# Fitting an antibody to a staphylococcal Asp23/Gls24 protein

Arginine and lysine pose a double problem for a binder: their tips are charged, but their long stems are hydrocarbon. This site on a Staphylococcus Asp23/Gls24 family envelope stress response protein sets both residues among exposed backbone and a tyrosine ring. All structures and outcomes here are computed rather than measured, and real binding may differ.

Target sequence: MVKISEQAQTNLGEIEISTEVIARTVSIATSQIEGLHGHFKELKNADFDAITPRQLNKGLRISIDNNSVYIDIYCAFEYGVNIAETAKNIQQTVYNSLKSLTSIEPEQINIHISHIATKQVNNNK

Starting antibody Fv: VH: EVQLVQSGAEVKKPGSSVKVSCKASGGTFSDFDISWVRQAPGQGLEWMGGIIPIFDRKNYAQKFQGRVTITADESTSTAYMELSSLRSEDTAVYYCARQDDYRGSFDIWGQGTLVTVSS VL: NFMLTQPHSVSESPGKTVTISCTRSSGSIEAFGLYWYQQRPGSAPTTVIYRYDKRPSGVPDRFSGSIDSSSNSASLTISGLKTEDEADYYCQSEDYYIGLEVFGGGTKLTVL

The two are predicted to dock like this:
């Protein structure tokens, strides 16, 4: 759980955001970026009602330390994308979505790129 | 019809290292979620760590952090677990297992690899 | 990290019902998956329950799973107990936000 700090406090009590809400927001935001391969590409076209929380979190690691949020996003990219530009776009999109929807300002958004899809991946599933 | 086939039994001396292999057939190996689980004689199952090869995403149980290294080679569809600074307490059967994305359970298990640590 | 606690052993007669408990030490048992495995001597474990209460194809319907949120625990229930059910049973759960998997200590089921 993450408490929304002073800006979200009301005279009615505290507001807390679950790790699941953070993870869902991050995954949806990431899946909208063009040029992703595998997990996040599949999420873009998925029926989210059929996605389990475990499936949703396959490409994520979320750490909370002293109410600070640290996000790691594990990506594979399509052949030919601009890697640095795409990674920066993911960071900005995730940051903006979290701040807008939950008021959370993550301390870090780390993008891990370990795979570039080959040009001709016709038999991959 | 995914299958996991592990390397053969090993006998090791205290202080040495062991590297167990787990070769996958069927499915798309790079998307697998592979874990290593050990079982000492007469004891329970103990999760050591896991890897998702396409992401090179590795996680280790705190007990094994610093002694275990889990890797994958996509070109051979093989995962590896290396355990260093072996002690007699590390004598166990070592399993690799694939965790299902939808079910969440470990549905596919290798046959196990007996590692014996003795002088 | 969290722990899963199971009784060390249980025993019951053929035809009767046995229940094996699994208690999670921290984090809600409802927030993460909970799974049950059967292991016979000399074999790798096999899944008997996934996602709290679901059975894989081929697992008899006399195997059932349940959870109790107030005690943060799960139960595996085997009705109509058969001698072939004699095995070790493990619960397993996770924290998929940090990539942690944990097995319970295991329960030896003896069918007398």
């Amino acid at each position: 759980m993450v408490k929304i700090s002073e800006q979200a406090q009301t005279n009615l009590g505290e507001i807390e955001i679950s790790t699941e809400v953070i993870a869902r927001t991050v995954s949806i935001a990431t899946s909208q970026i063009e040029g992703l391969h595998g997990h996040f590409k599949e999420l873009k076209n998925a029926d989210f009602d059929a996605i389990t929380p475990r499936q949703l979190n396959k490409g994520l690691r979320i750490s909370i330390d002293n109410n600070s949020v640290y996000i790691d996003i594990y990506c594979a990219f399509e052949y030919g994308v601009n890697i640095a530009e795409t990674a920066k776009n993911i960071q900005q999109t995730v940051y903006n979505s979290l701040k807008s929807l939950t008021s959370i300002e993550p301390e870090q958004i780390n993008i891990h790129i370990s795979h570039i899809a080959t040009k001709q991946v016709n038999n991959n599933k | 019809e995914v299958q996991l086939v592990q390397s053969g039994a090993e006998v090791k001396k205290p202080g040495s290292s062991v590297k167990v292999s787990c070769k996958a057939s069927g499915g798309t190996f790079s998307d697998f979620d592979i874990s290593w689980v050990r079982q000492a004689p007469g004891q329970g199952l103990e999760w050591m760590g896991g890897i998702i090869p396409i992401f090179d995403r590795k996680n280790y149980a705190q007990k094994f952090q610093g002694r275990v290294t889990i890797t994958a080679d996509e070109s051979t569809s093989t995962a590896y677990m290396e355990l260093s600074s072996l002690r007699s307490e590390d004598t166990a059967v070592y399993y690799c297992a694939r965790q299902d994305d939808y079910r969440g359970s470990f549905d596919i298990w290798g046959q196990g690899t007996l590692v014996t640590v003795s002088s | 990290n969290f722990m899963l606690t199971q009784p060390h052993s249980v025993s019951e007669s053929p035809g009767k019902t046995v229940t094996i408990s699994c208690t999670r030490s921290s984090g809600s048992i409802e927030a993460f998956g909970l799974y049950w495995y059967q292991q016979r001597p000399g074999s790798a474990p096999t899944t008997v329950i996934y996602r709290y209460d679901k059975r894989p194809s081929g697992v008899p319907d006399r195997f059932s799973g349940s959870i109790d949120s107030s005690s943060n625990s799960a139960s595996l229930t085997i009705s109509g107990l058969k001698t072939e059910d004699e095995a070790d049973y493990y619960c397993q759960s996770e924290d998929y936000y940090i990539g942690l998997e944990v097995f319970g200590g295991g329960t030896k089921l003896t069918v007398l």

HC and LC mark the antibody's heavy and light chains, each numbered sequentially. At the start, HC D33, LC E94 and LC E101 form salt bridges with target R54, while HC D101 pairs with target K58. CDR-H2 covers the area around target Y74, and CDR-L3 reaches the helix bearing target T19. Each mutant is compared with the reference, the best design so far.

## HC T28->I

HC T28->I is predicted to bind about as strongly as the reference. Neither side chain keeps steady contact with the target from this CDR-H1 position, so the added hydrocarbon probably has nothing to cover. Threonine stays.

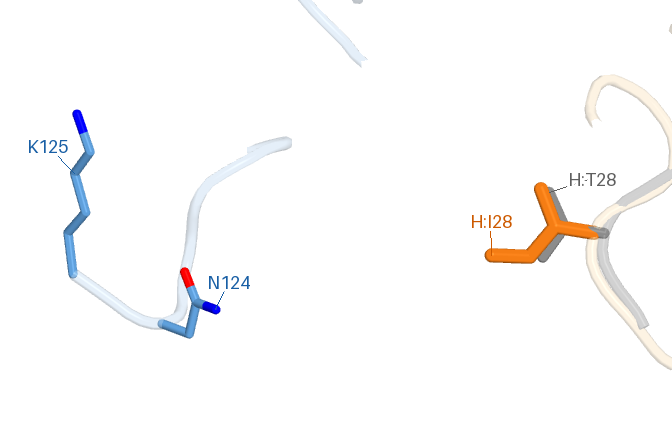
HC T28->I near target N124 and K125, with the old side chain gray, the new one orange and target residues blue. Only one of the repeated predictions is pictured each time, with dashes for its possible hydrogen bonds; the text goes by what most predictions agree on, which may be fewer bonds.

## HC I54->R

The HC I54->R mutant is predicted to bind less avidly than the reference. In CDR-H2, isoleucine rests against target A76 and H115, whereas arginine offers only a backbone hydrogen bond to target S114. HC K58 and N59 also lose their hydrogen bonds to target R61. More positive charge may suit this basic surface poorly, and the change is dropped.

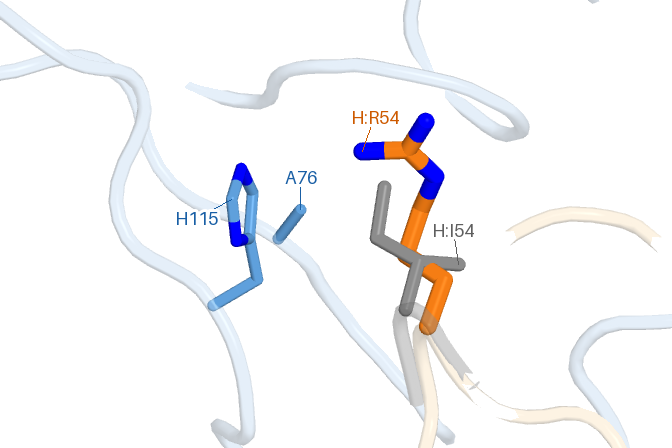
HC I54->R beside target A76 and H115.

## HC D101->L + LC Y96->E

According to the prediction, HC D101->L + LC Y96->E binds worse than the reference. Leucine gives up the salt bridge to target K58, instead touching target T52 and bonding backbone to backbone with R54. LC Y96 lies against target P53, R54 and N57, while its replacement makes a main-chain hydrogen bond with target H39. The whole antibody sits differently, so neither change can be blamed alone. Neither is kept.

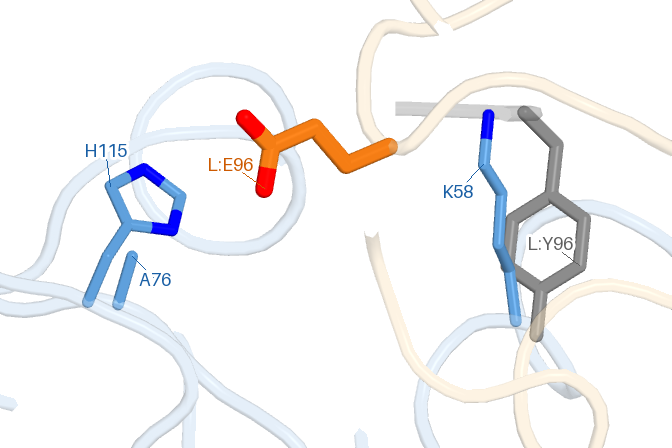
LC Y96->E, with the old binder laid onto the new pose and target K58, A76 and H115 drawn.

## HC I54->E + HC R57->M

Once HC I54->E + HC R57->M is introduced, the antibody is predicted to become a far tighter binder. Glutamate trades isoleucine's nonpolar contacts for a hydrogen bond to the backbone of target H39, and its own backbone bonds to target S114. HC R57 bonds to the backbone of target N57, K58 and L60, but holds its charge close to target R61. Methionine instead lies along target G59 and R61, preserving the contact with Y74.

Relief of charge repulsion is a plausible reason, although this mutant cannot divide the credit. It becomes the reference.

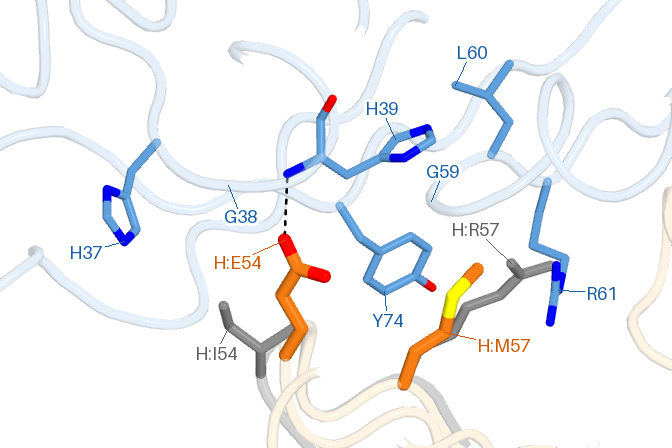
HC I54->E + HC R57->M among target H39, G59, L60, R61 and Y74.

## HC M57->Q + LC Y96->V

HC M57->Q + LC Y96->V is expected to weaken binding. Glutamine still touches target Y74 and bonds to the backbone of G59, but no longer leans on R61. Valine retains tyrosine's partners. Elsewhere, LC E101 gains a salt bridge to target R54 as HC D33 loses one to target K58. Polar glutamine may fit less well than methionine, though the smaller valine could also contribute. The reference stands.

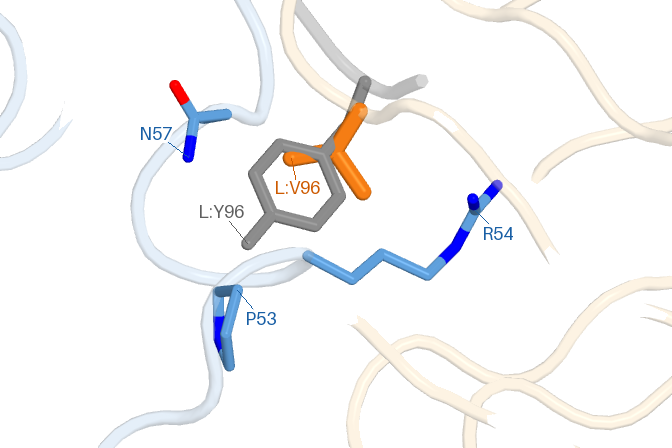
LC Y96->V against target P53, R54 and N57.

## HC F55->L + LC G33->E + LC Y96->I

Introduced together, HC F55->L + LC G33->E + LC Y96->I improves predicted binding. Leucine keeps phenylalanine's contacts with target Y74 and C75 but releases H39, K58 and G59. Isoleucine stays against target P53 and N57, and the new glutamate only grazes P53. Nearby, LC Y97 settles against target E20 and LC E101 gains a salt bridge to target R54, while HC D33 loses its bridge to target K58.

Replacing the rings may let the loops seat better, but no single change is isolated. All three are carried forward.

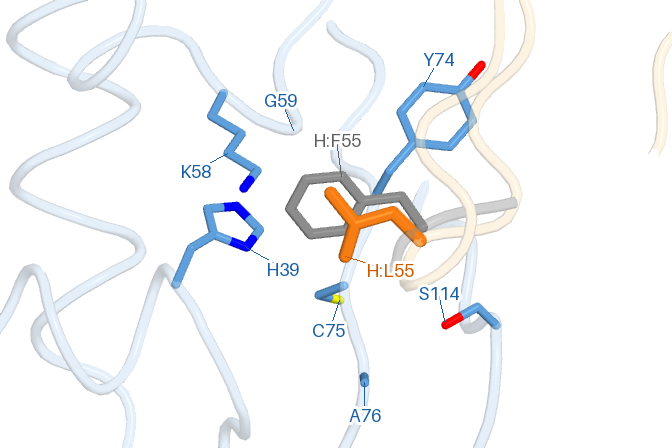
HC F55->L surrounded by target H39, K58, G59, Y74 and C75.

## HC P53->I

With HC P53->I, computed binding is about as strong as the reference's. Although this position lies within CDR-H2, neither residue holds a contact with the target. A hydrogen bond appears between HC D101 and target Q55 without evident benefit, and proline stays.

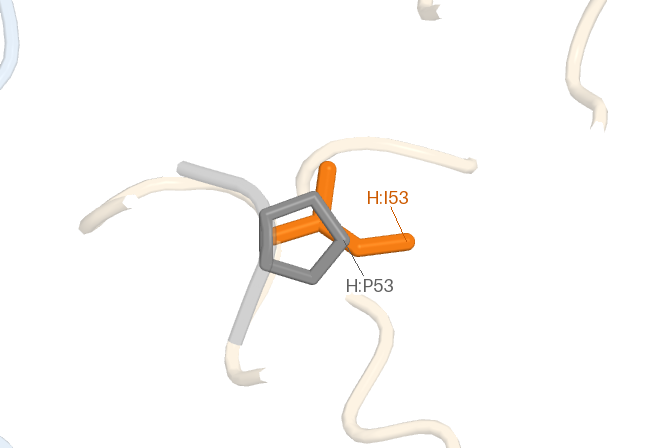
HC P53->I, with no target residue close enough to draw.

## LC Y35->S

The LC Y35->S mutant is expected to bind about as well as the reference. Neither tyrosine nor serine steadily engages the target from this CDR-L1 position, which may explain why the ring is dispensable. The reference is unchanged.

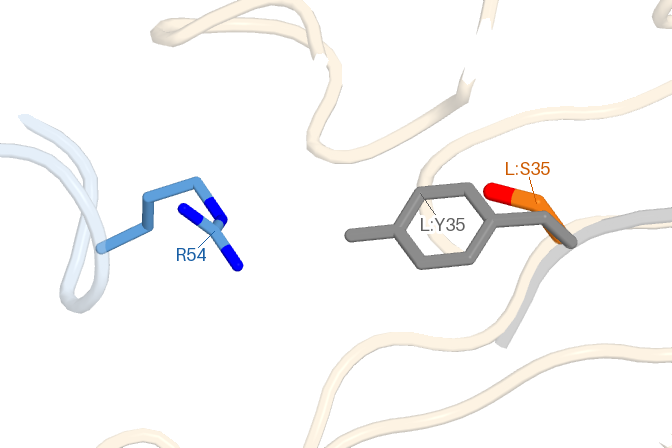
LC Y35->S near target R54.

## LC Y97->A

The prediction has LC Y97->A binding worse than the reference. Tyrosine spreads over target T19, E20, A23 and N57. Alanine preserves the main-chain hydrogen bond with target I62 but loses all of that coverage. Since the backbone bond survives, the side chain's broad surface is probably what matters, and new contacts elsewhere do not compensate. Tyrosine is retained.

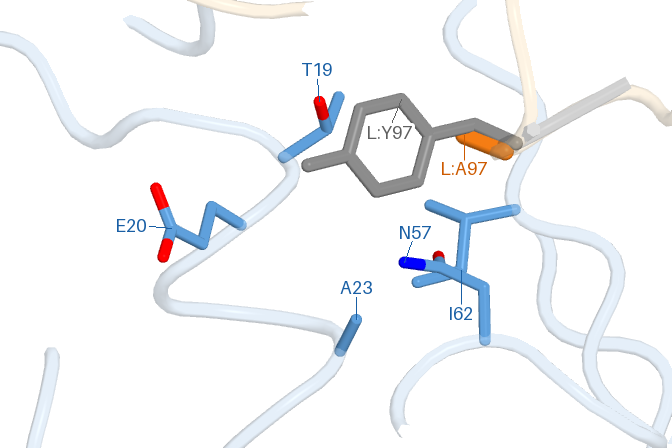
LC Y97->A facing target T19, E20, A23, N57 and I62.

## HC D100->E

With HC D100->E in place, the modelled antibody is neither a clearly tighter nor a weaker binder. Both acids merely brush target R54 from CDR-H3, so the extra methylene preserves the charge without reaching a new partner. Aspartate stays.

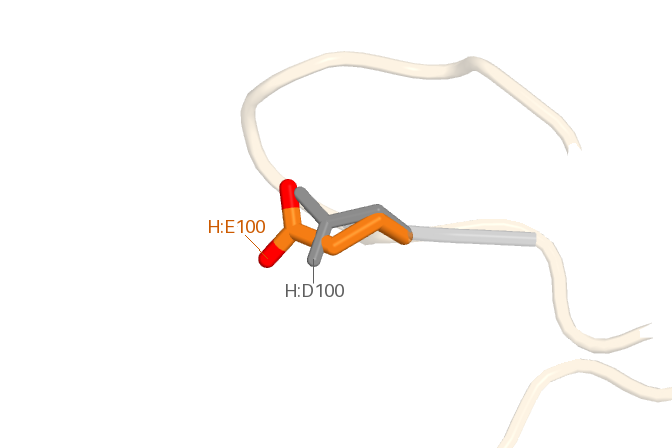
HC D100->E, with no target residue within drawing range.

## HC E54->I

HC E54->I is expected to weaken binding greatly. This reversion exchanges hydrogen bonds from glutamate's backbone to target S114 and H115 for a nonpolar contact with H115. Those contacts alone hardly explain so large an effect. Attraction to the basic site may do so, which would also fit arginine faring worse than isoleucine earlier. Glutamate's value is now isolated, and it stays.

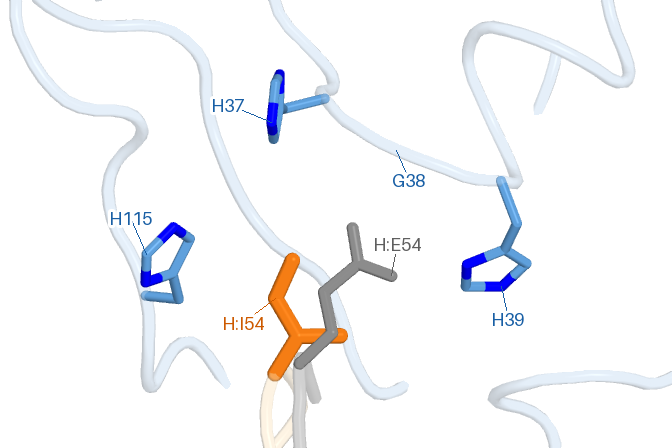
HC E54->I beside target H37, G38, H39 and H115.

## HC D56->E

When introduced into the reference, HC D56->E has little effect on predicted binding. Aspartate skims target S114, and the longer glutamate rests on it more fully. Covering a small polar residue probably earns little, and the change is not kept.

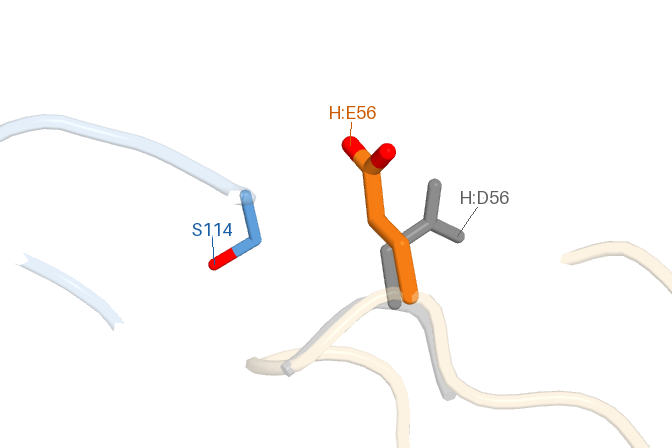
HC D56->E next to target S114.

## HC M57->D + HC D101->Y

HC M57->D + HC D101->Y is computed to bind far more weakly than the reference. Aspartate forms a salt bridge with target R61 and still touches Y74, but loses methionine's fit along G59 and L60. Tyrosine meets target Q55 in place of the salt bridge to target K58, which now pairs with HC E54. HC N59 loses its hydrogen bond to target R61.

Either change could be responsible. A new ion pair does not necessarily repay lost packing and the cost of stripping water from a charge. Both changes are discarded.

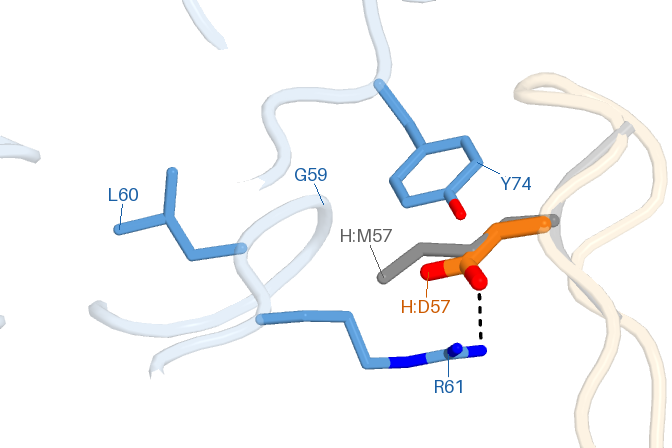
HC M57->D among target G59, L60, R61 and Y74.

## HC D33->N + HC D101->S + HC Y102->F

The HC D33->N + HC D101->S + HC Y102->F mutant is predicted to bind about as well as the reference. Asparagine loses the salt bridge to target R54, serine loses the one to target K58, and phenylalanine leaves target T52. New backbone hydrogen bonds from HC K58 to target R61 and from LC I96 to target N57 may compensate, or the lost contacts may be worth little. The reference stands.

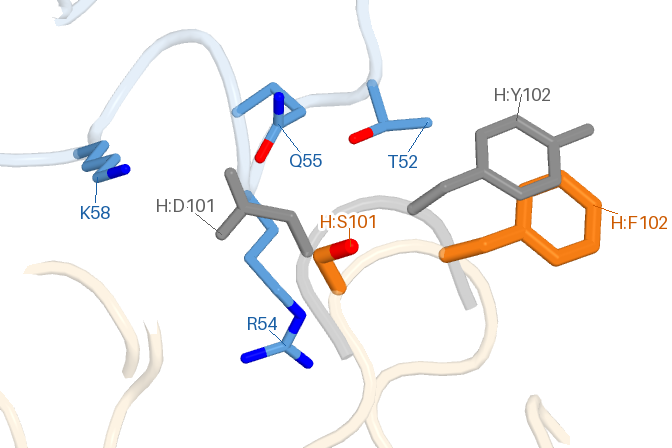
HC D101->S + HC Y102->F near target T52, R54, Q55 and K58.

## LC G99->H

According to the prediction, LC G99->H binds better than the reference. Glycine scarcely reaches target R61, whereas histidine hydrogen-bonds to the backbone of target N57 and L60, which HC R57 engages in the starting design. Histidine may satisfy this backbone without arginine's full charge. HC E54 also gains a salt bridge to target K58 and a bond to the backbone of target H39. This mutant becomes the reference.

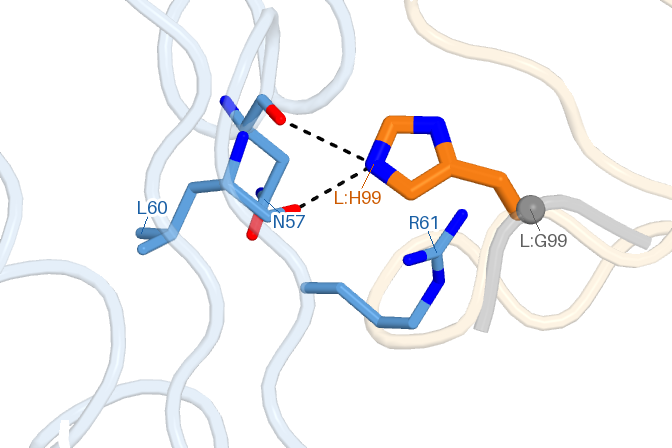
LC G99->H beside target N57, L60 and R61.

## HC D101->N + HC Y102->L

Once HC D101->N + HC Y102->L is introduced, predicted binding is about the same. Aspartate's backbone hydrogen bond and tyrosine's contact, both with target T52, give way to glancing touches around target T52, R54 and Q55. This part of CDR-H3 again seems tolerant, and neither change is kept.

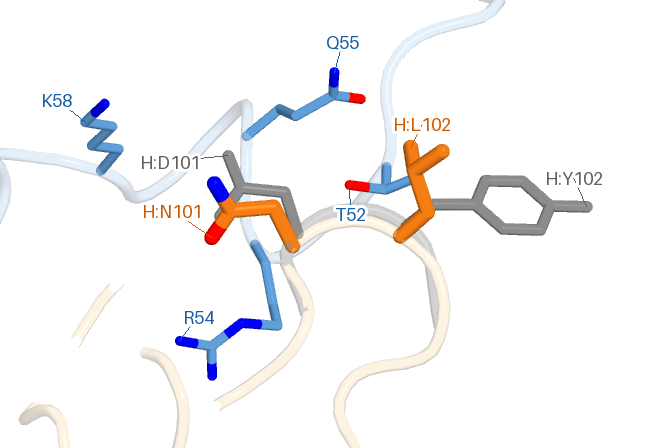
HC D101->N + HC Y102->L near target T52, R54, Q55 and K58.

## The resulting antibody

The best design carries HC I54->E + HC F55->L + HC R57->M + LC G33->E + LC Y96->I + LC G99->H. It is predicted to bind far better than the start, with a confidently modelled interface.

Final sequence: VH: EVQLVQSGAEVKKPGSSVKVSCKASGGTFSDFDISWVRQAPGQGLEWMGGIIPELDMKNYAQKFQGRVTITADESTSTAYMELSSLRSEDTAVYYCARQDDYRGSFDIWGQGTLVTVSS VL: NFMLTQPHSVSESPGKTVTISCTRSSGSIEAFELYWYQQRPGSAPTTVIYRYDKRPSGVPDRFSGSIDSSSNSASLTISGLKTEDEADYYCQSEDIYIHLEVFGGGTKLTVL

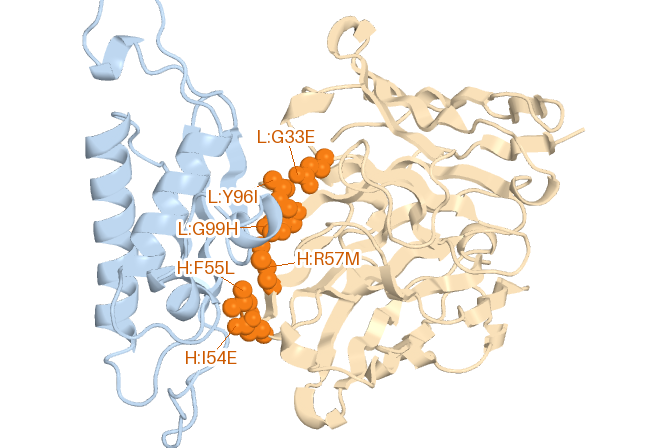
The whole final complex, with the target pale blue, the antibody pale orange and side chains that differ from the start as orange spheres.

## What this target wants

The predictions favor an interface carried by CDR-H2 and CDR-L3. Single changes give the firmest support to an acid at HC 54 near target K58, a broad tyrosine at LC 97 against the target helix, and a hydrogen-bonding histidine at LC 99 facing exposed backbone.

Combined changes suggest flexible or branched nonpolar side chains elsewhere: methionine at HC 57 along target R61 and Y74, leucine at HC 55 on target Y74 and C75, and isoleucine at LC 96 by target N57. LC E94 and E101 pair with target R54, though they remain untested.

The predictions disfavor arginine or isoleucine at HC 54 and trimming LC Y97 to alanine. Less certainly, they argue against glutamine or aspartate at HC 57, glutamate at LC 96, and bulky residues at HC 101, where small polar ones appear tolerated. Changes that leave a side chain out of the target's reach offer little expected gain.